# Editing a nanobody against GTP cyclohydrolase

A helical glutamate marks this site on GTP cyclohydrolase from Mycolicibacterium, with a pair of leucines and a charged strand nearby. The binder is a nanobody, and both chains are numbered sequentially, with no antibody scheme. Structures and outcomes alike come from prediction rather than measurement, so effects on binding are plausible guesses.

Target: MHHVLTITYTQPIEVVDQTRPAHIDWVKAQIDAGKLLLAGRQETGAGGILVTSDIEPADVEAMIATDPYLLAGVAEYDRVGFNAGLRGPGL

Starting nanobody: EVQLVESGGGLVQPGGSLRLSCAASGRNIKFFNWGWFRQAPGKGRELVASITYFGDSTYYPDSVEGRFTISRDNAKRMVYLQMNSLRAEDTAVYYCAATERIRPFKYKPYWGQGTQVTVSS

Folding the sequences together gives this model.
């Protein structure tokens, strides 16, 4: 199952930015581990979006629990899981 | 209702060691994820260690890897940061932080008040 994760900031951007470097390093590590396919900032600036590889819901929860943003209390997650019935080339 | 209180900070010479403690009051900490952050004057808060309740996985940034160790003792309701080979650059206020999983994919954050660590000759 793939998962779309929406990160929503819960603090002013100046506070979030204090933890952003650690969060970016964490995102890169999840990509390198093969857990994330895409990561980016929301167009609105309100947070980020992560798209996972085919992993179990329990593995998604284990991954996000280590996000520095959650430890710092500056963001929260929402998740929508889906089964990829159709795939683009290379996916 | 969960409160975090740090202790163990102080003045230490370069190359020395300190062990920080974080006492948790309230609920059992078995399902908490923990971190230690530090903040030097005029800088943002930097994560220096974290430990998860899923398999006790740990994380350290390069600046402290090999020198700092996070651990926890659920029976004593304690989380620790062992700091070895301390440098002047490690001078900061150190904060204990935690997240509690309150339901699937939802977490509640907690912060301590901080403890000062000063590394000076």
């Amino acid at each position: 199952m793939h998962h779309v994760l929406t990160i929503t900031y819960t603090q002013p951007i100046e506070v979030v930015d204090q933890t952003r470097p650690a969060h970016i390093d964490w995102v890169k590590a999840q990509i390198d581990a093969g857990k994330l396919l895409l990561a980016g900032r929301q167009e609105t600036g309100a947070g980020g979006i992560l798209v996972t590889s085919d992993i179990e819901p329990a593995d998604v929860e284990a991954m996000i629990a280590t996000d520095p943003y959650l430890l710092a209390g500056v963001a929260e997650y929402d998740r929508v899981g889906f089964n990829a019935g159709l795939r683009g080339p290379g996916l | 209702e969960v409160q975090l209180v740090e202790s163990g900070g102080g003045l230490v010479q370069p190359g020395g060691s300190l062990r920080l403690s974080c006492a948790a009051s309230g609920r059992n900490i078995k399902f908490f994820n923990w971190g230690w952050f530090r903040q030097a004057p005029g800088k943002g808060r930097e994560l220096v260690a974290s430990i998860t309740y899923f398999g006790d996985s740990t994380y350290y940034p390069d600046s402290v890897e090999g020198r700092f160790t996070i651990s926890r003792d659920n029976a004593k309701r304690m989380v620790y940061l062992q700091m070895n080979s301390l440098r002047a650059e490690d001078t900061a206020v150190y904060y204990c932080a935690a997240t509690e999983r309150i339901r699937p994919f939802k977490y509640k954050p907690y912060w301590g008040q901080g403890t000062q660590v000063t590394v000076s000759s």

The nanobody's CDR3 loop initially touches target E61, L70, L71 and the strand from Y77 to R79, while its framework covers target P68, L71 and A72. Each candidate edits the parent, meaning the best design so far.

Candidate 1. The edits are F to R at position 54 in CDR2, with F to Y at 105 and P to M at 109 in CDR3. They are expected to hurt greatly. In the parent, F54 rests on target E61 and A62, F105 on P57, V60, E61, I64 and R79, and P109 on G73. No reliable complex emerges to show which edit is responsible.

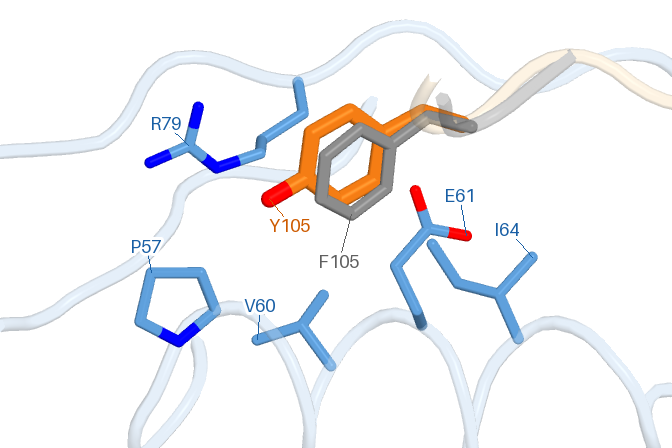
F to Y at 105 near target V60, E61, I64 and R79, with the old side chain gray, the new orange and the target blue. Dashes in these pictures mark polar contacts in a single prediction; the discussion ignores those that don't recur across predictions.

Candidate 2. Y to K at position 59 in CDR2, with T to N at 99 and P to Y at 104 in CDR3, is expected to hurt badly. Y104 gains a hydrogen bond to target R79, but K59 loses tyrosine's light touch on D25. N99 only grazes target L70 and L71, where threonine packed, and its amide probably suits these leucines poorly.

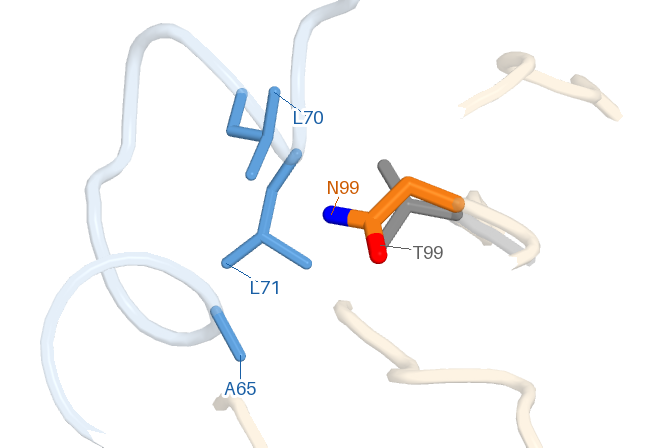
T to N at 99 beside target A65, L70 and L71.

Candidate 3. F to E at position 54 and F to I at 105 are expected to hurt severely. I105 keeps the backbone hydrogen bond to target E61 and packs against I64, D78 and R79. E54 finds no lasting contact, perhaps because its charge is unwelcome near target E61.

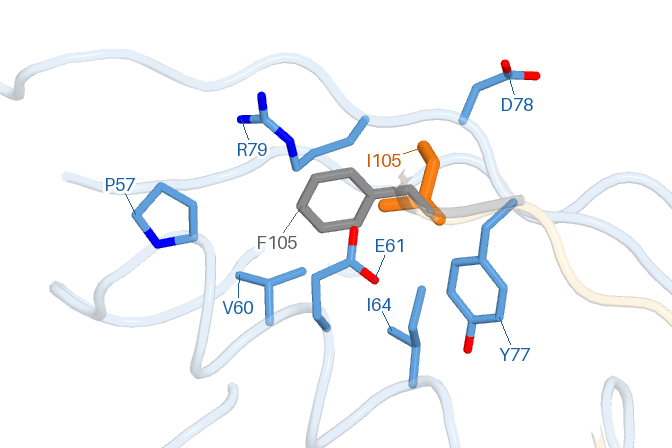
F to I at 105 among target E61, I64, D78 and R79.

Candidate 4. With R to Y at both positions 101 and 103 in CDR3, the candidate is expected to hurt binding greatly. Its placement is uncertain. R101 formed a salt bridge with target E61 and R103 brushed it, so removing positive charge here may be costly.

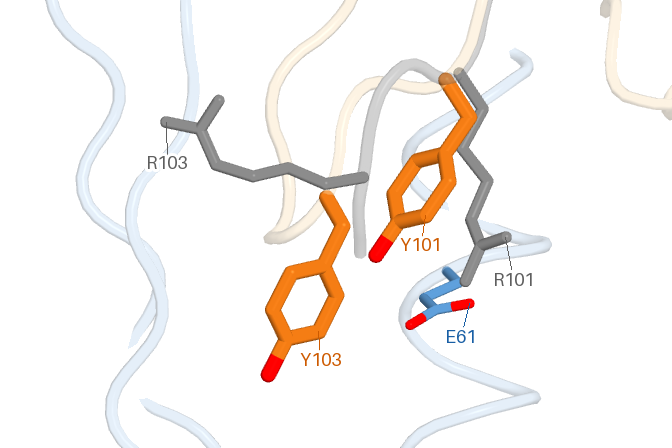
R to Y at 101 and 103 near target E61.

Candidate 5. Three CDR3 edits, A to L at position 97, R to L at 101 and F to P at 105, are expected to hurt heavily. No dependable pose results. Leucine cannot replace R101's salt bridge, proline lacks a backbone hydrogen to donate to target E61, and L97 adds bulk near target L71. Any of these could matter.

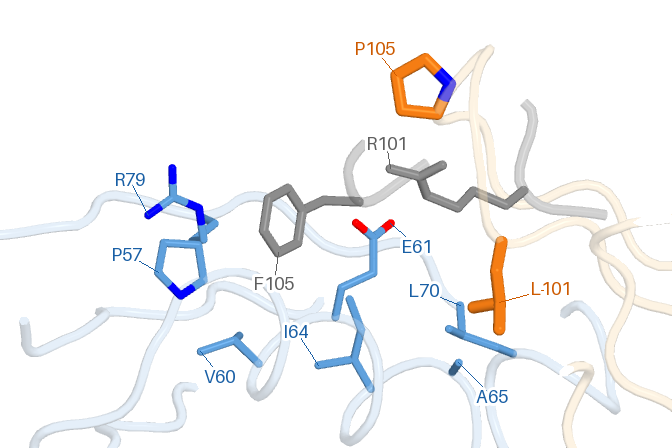
F to P at 105 and R to L at 101, overlaid on the parent's pose near target E61, I64 and R79.

Candidate 6. G to M at position 35 in CDR1 accompanies F to V at 54 and F to M at 105, and the set is expected to hurt badly. G35 lay just within reach of target L71, so a side chain might crowd it. Without a trustworthy pose, that effect cannot be separated from the loss of the aromatic rings.

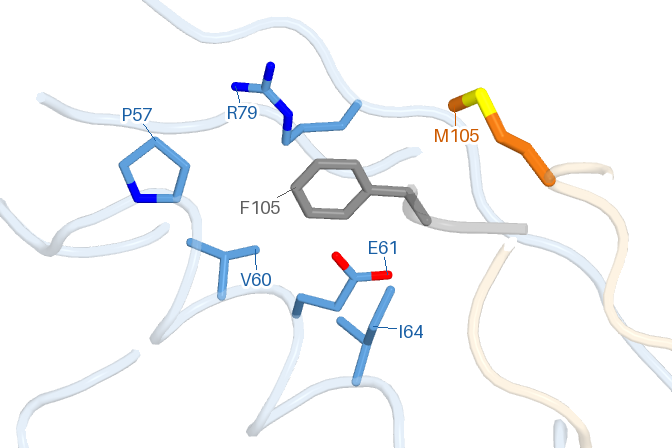
F to M at 105, overlaid on the parent's pose near target V60, E61, I64 and R79.

Candidate 7. T to S at position 52 in CDR2 and F to R at 105 are expected to hurt greatly. R105 forms salt bridges with target E61 and D78, but also approaches the like-charged R79. S52 holds target T66 more loosely than threonine did. Although binder S50 and Y59 gain hydrogen bonds, T99 leaves target L70 and K106 releases the Y77 backbone.

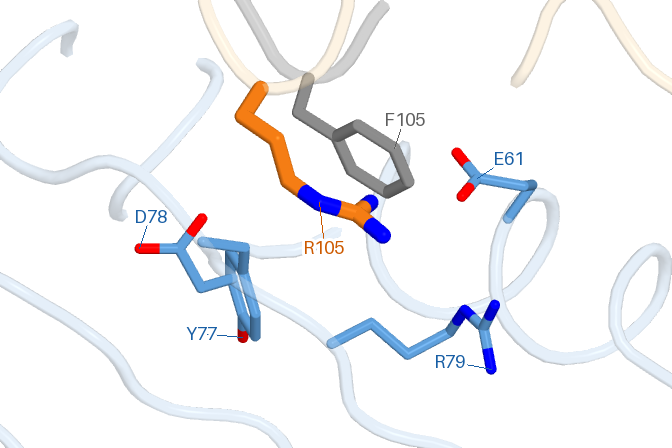
F to R at 105 among target E61, Y77, D78 and R79, with the old binder overlaid on the new pose.

Candidate 8. W to M at position 34 in CDR1, T to L at 99 and P to T at 109 are expected to help. L99 adds target A65 to its packing on L70 and L71, a plausible fit of hydrophobic surfaces. Where proline merely rested on target G73, T109 hydrogen-bonds to the backbone of L70, L71 and G73. Position 34 still only skims L71. All three edits pass into the new parent.

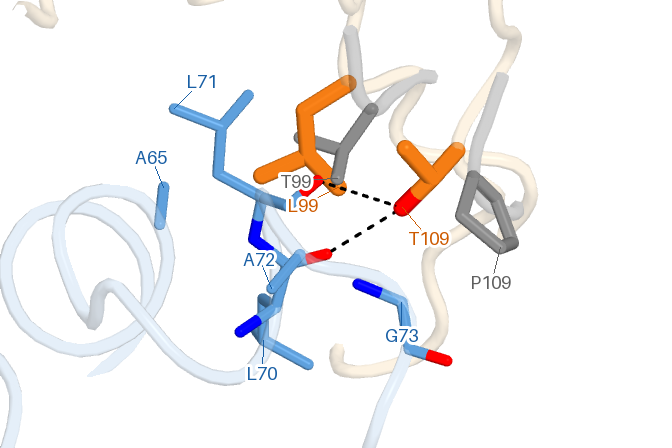
P to T at 109 and T to L at 99 against target A65, L70, L71 and G73.

Candidate 9. The pair L to F at position 99 and K to L at 106 in CDR3 is expected to hurt severely. The complex cannot be placed reliably. A ring may be too large for L99's niche, and leucine cannot make K106's salt bridge to target D78.

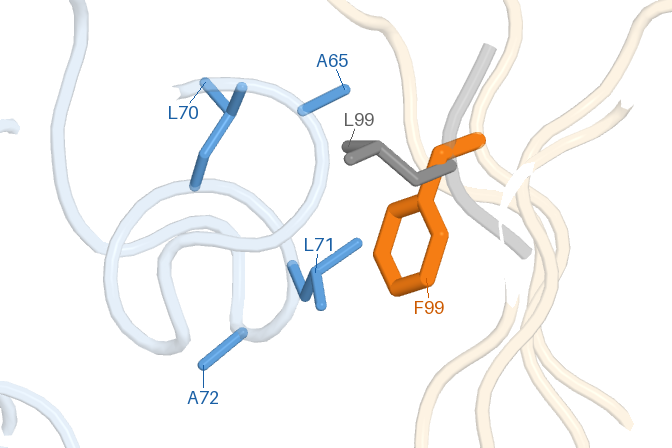
L to F at 99 beside target A65, L70 and L71.

Candidate 10. S to T at position 50 in CDR2, together with F to N at 105, is expected to hurt heavily. T50 packs closer to target L71, but the small, polar N105 gives up phenylalanine's packing and its backbone bond to E61. Binder K106 also loses target Y77 and D78.

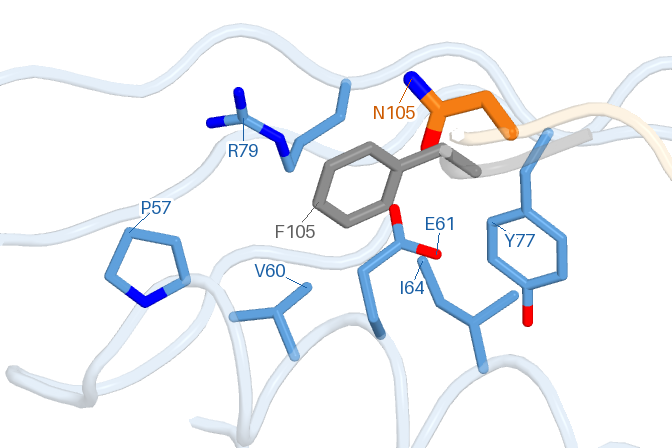
F to N at 105 near target E61, I64, Y77 and R79.

Candidate 11. N to M at position 33 in CDR1 and F to L at 105 are expected to help. M33 trades a hydrogen bond to the target's A65 backbone for packing on T66, and binder F32 settles on A65. L105 retains the E61 backbone bond and R79 packing, though it leaves V60 and I64. Binder K106 again loses target Y77 and D78, and T109 loses G73, so the contacts explain the gain only partly. Both edits are carried forward.

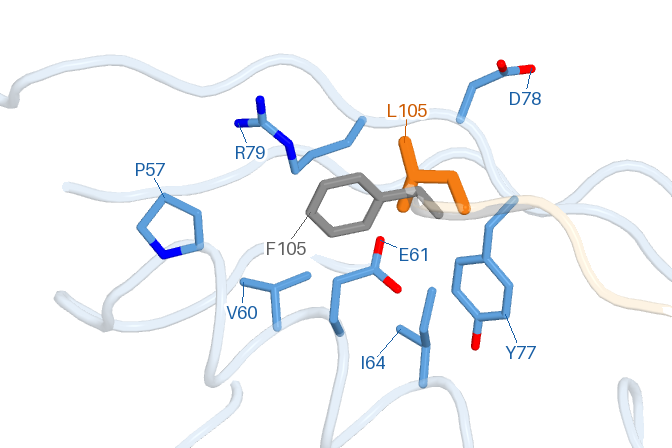
F to L at 105 among target E61, I64, D78 and R79.

Candidate 12. G to I at position 35 and P to A at 104 are expected to hurt greatly. No credible pose is found. The original residues only brush target L71 and E61, respectively, so crowding at 35 or a loosened CDR3 are possible causes.

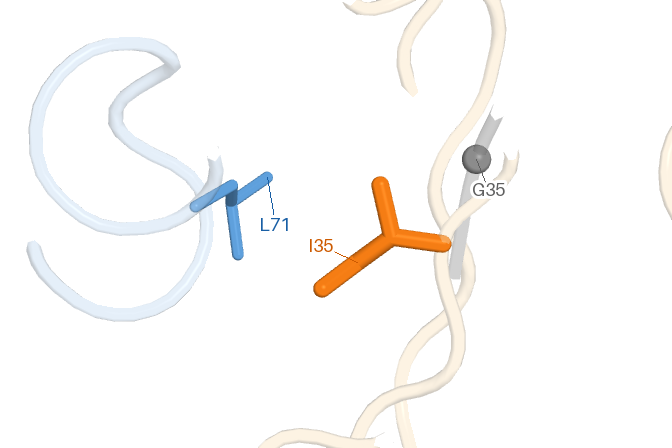
G to I at 35 beside target L71.

Candidate 13. The edits F to E at position 32 in CDR1 and K to R at 106 are expected to help. Whereas lysine had come to graze only target E76, R106 reaches the Y77 backbone and forms a salt bridge with D78, perhaps through its longer reach. L105 also gains packing on D78, while E32 largely leaves target A65. The pair enters the parent.

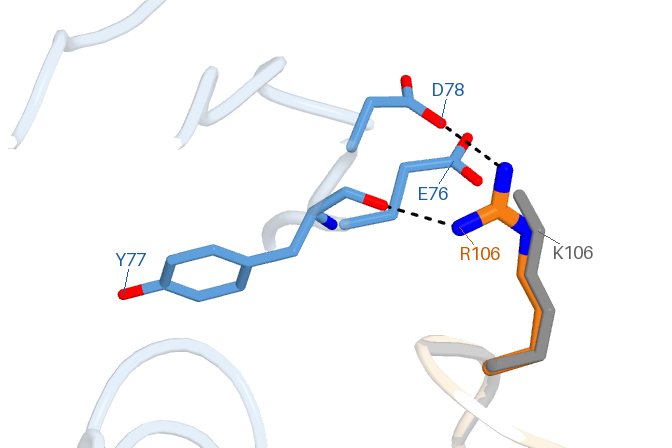
K to R at 106 along target E76, Y77 and D78.

Candidate 14. T to F at position 52, P to R at 104 and L to K at 105 are expected to hurt badly. F52 packs more firmly on target T66, and position 104 remains marginal. K105 loses leucine's hold on target E61, D78 and R79, and neighbouring R106 and Y107 shed bonds too, suggesting that this stretch of CDR3 is displaced.

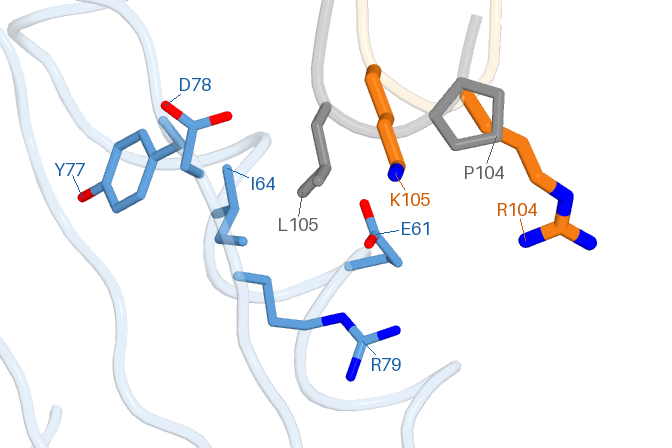
L to K at 105 and P to R at 104 near target E61, D78 and R79.

Candidate 15. L to Y at position 99 and L to D at 105 are expected to hurt severely. The pose is unresolved. Tyrosine may overfill the space by target L70 and L71, while aspartate would put negative charge near E61 and D78.

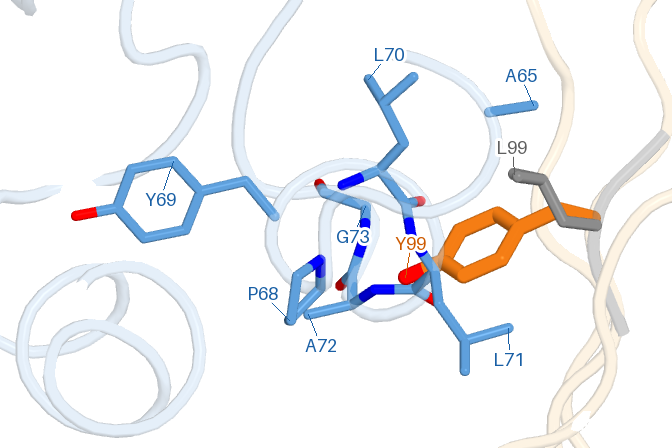
L to Y at 99, overlaid on the parent's pose near target A65, L70 and L71.

Candidate 16. E to M at position 32 and L to P at 99 are expected to hurt. M32 only skims target A65 and T66. The shorter P99 keeps L70 and L71 but misses A65. Binder M33 and T52 gain packing, while L47, Y59 and A97 lose contacts with target P68, D25 and L71, respectively.

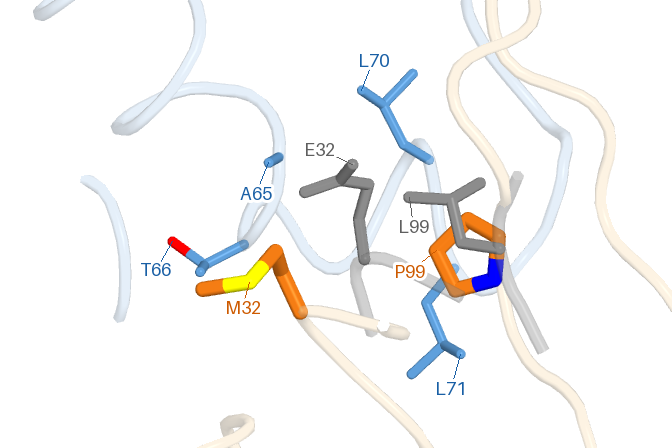
L to P at 99 and E to M at 32 near target A65, T66, L70 and L71.

Candidate 17. R to K at position 106 and T to S at 109 are expected to make little difference. K106 loses the bonds to target Y77 and D78, and S109 loses those to the L70 and L71 backbone. The contacts do not explain this tolerance, and the parent stays.

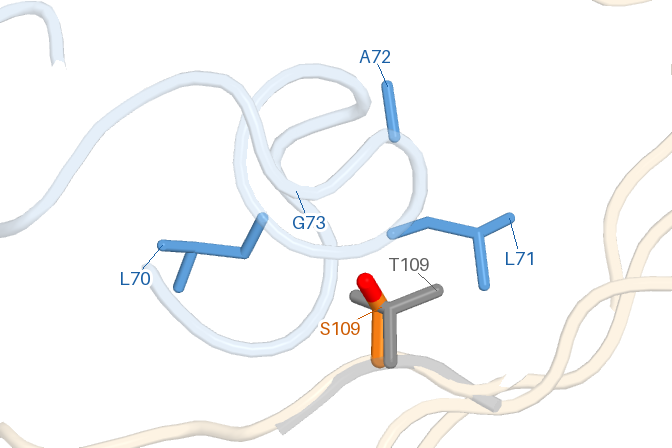
T to S at 109 beside target L70, L71, A72 and G73.

The best design is candidate 13, which combines the edits of candidates 8, 11 and 13. It has a confidently modelled interface and is predicted to bind far better than the start.

Final nanobody: EVQLVESGGGLVQPGGSLRLSCAASGRNIKFEMMGWFRQAPGKGRELVASITYFGDSTYYPDSVEGRFTISRDNAKRMVYLQMNSLRAEDTAVYYCAALERIRPLRYKTYWGQGTQVTVSS

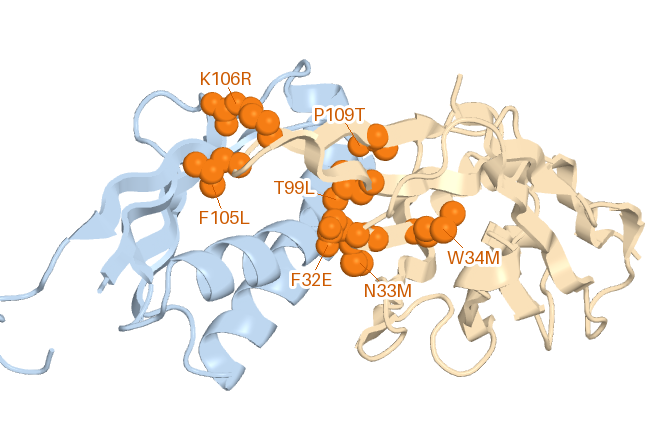
The final complex, with the target pale blue, the binder pale orange and the changed side chains as orange spheres.

No edit was tested alone, so what this target wants is inferred from combinations. The predictions favor hydrophobic cover for target A65, L70, L71 and A72, supplied by binder L99, F37, A97 and W111, with M33 on target T66 and L47 on P68. Around target E61, they favor retaining binder R101, the hydrogen-bonding Y107 and leucine at 105, whose backbone engages E61 while its side chain lies on D78 and R79. Arginine at 106 and threonine at 109 suit the target's D78 and exposed backbone, although lysine and serine together do about as well.

The predictions argue against aromatic rings, proline or asparagine at binder position 99, charged or small polar residues at 105, bulk at 35, and replacing F54 or R101.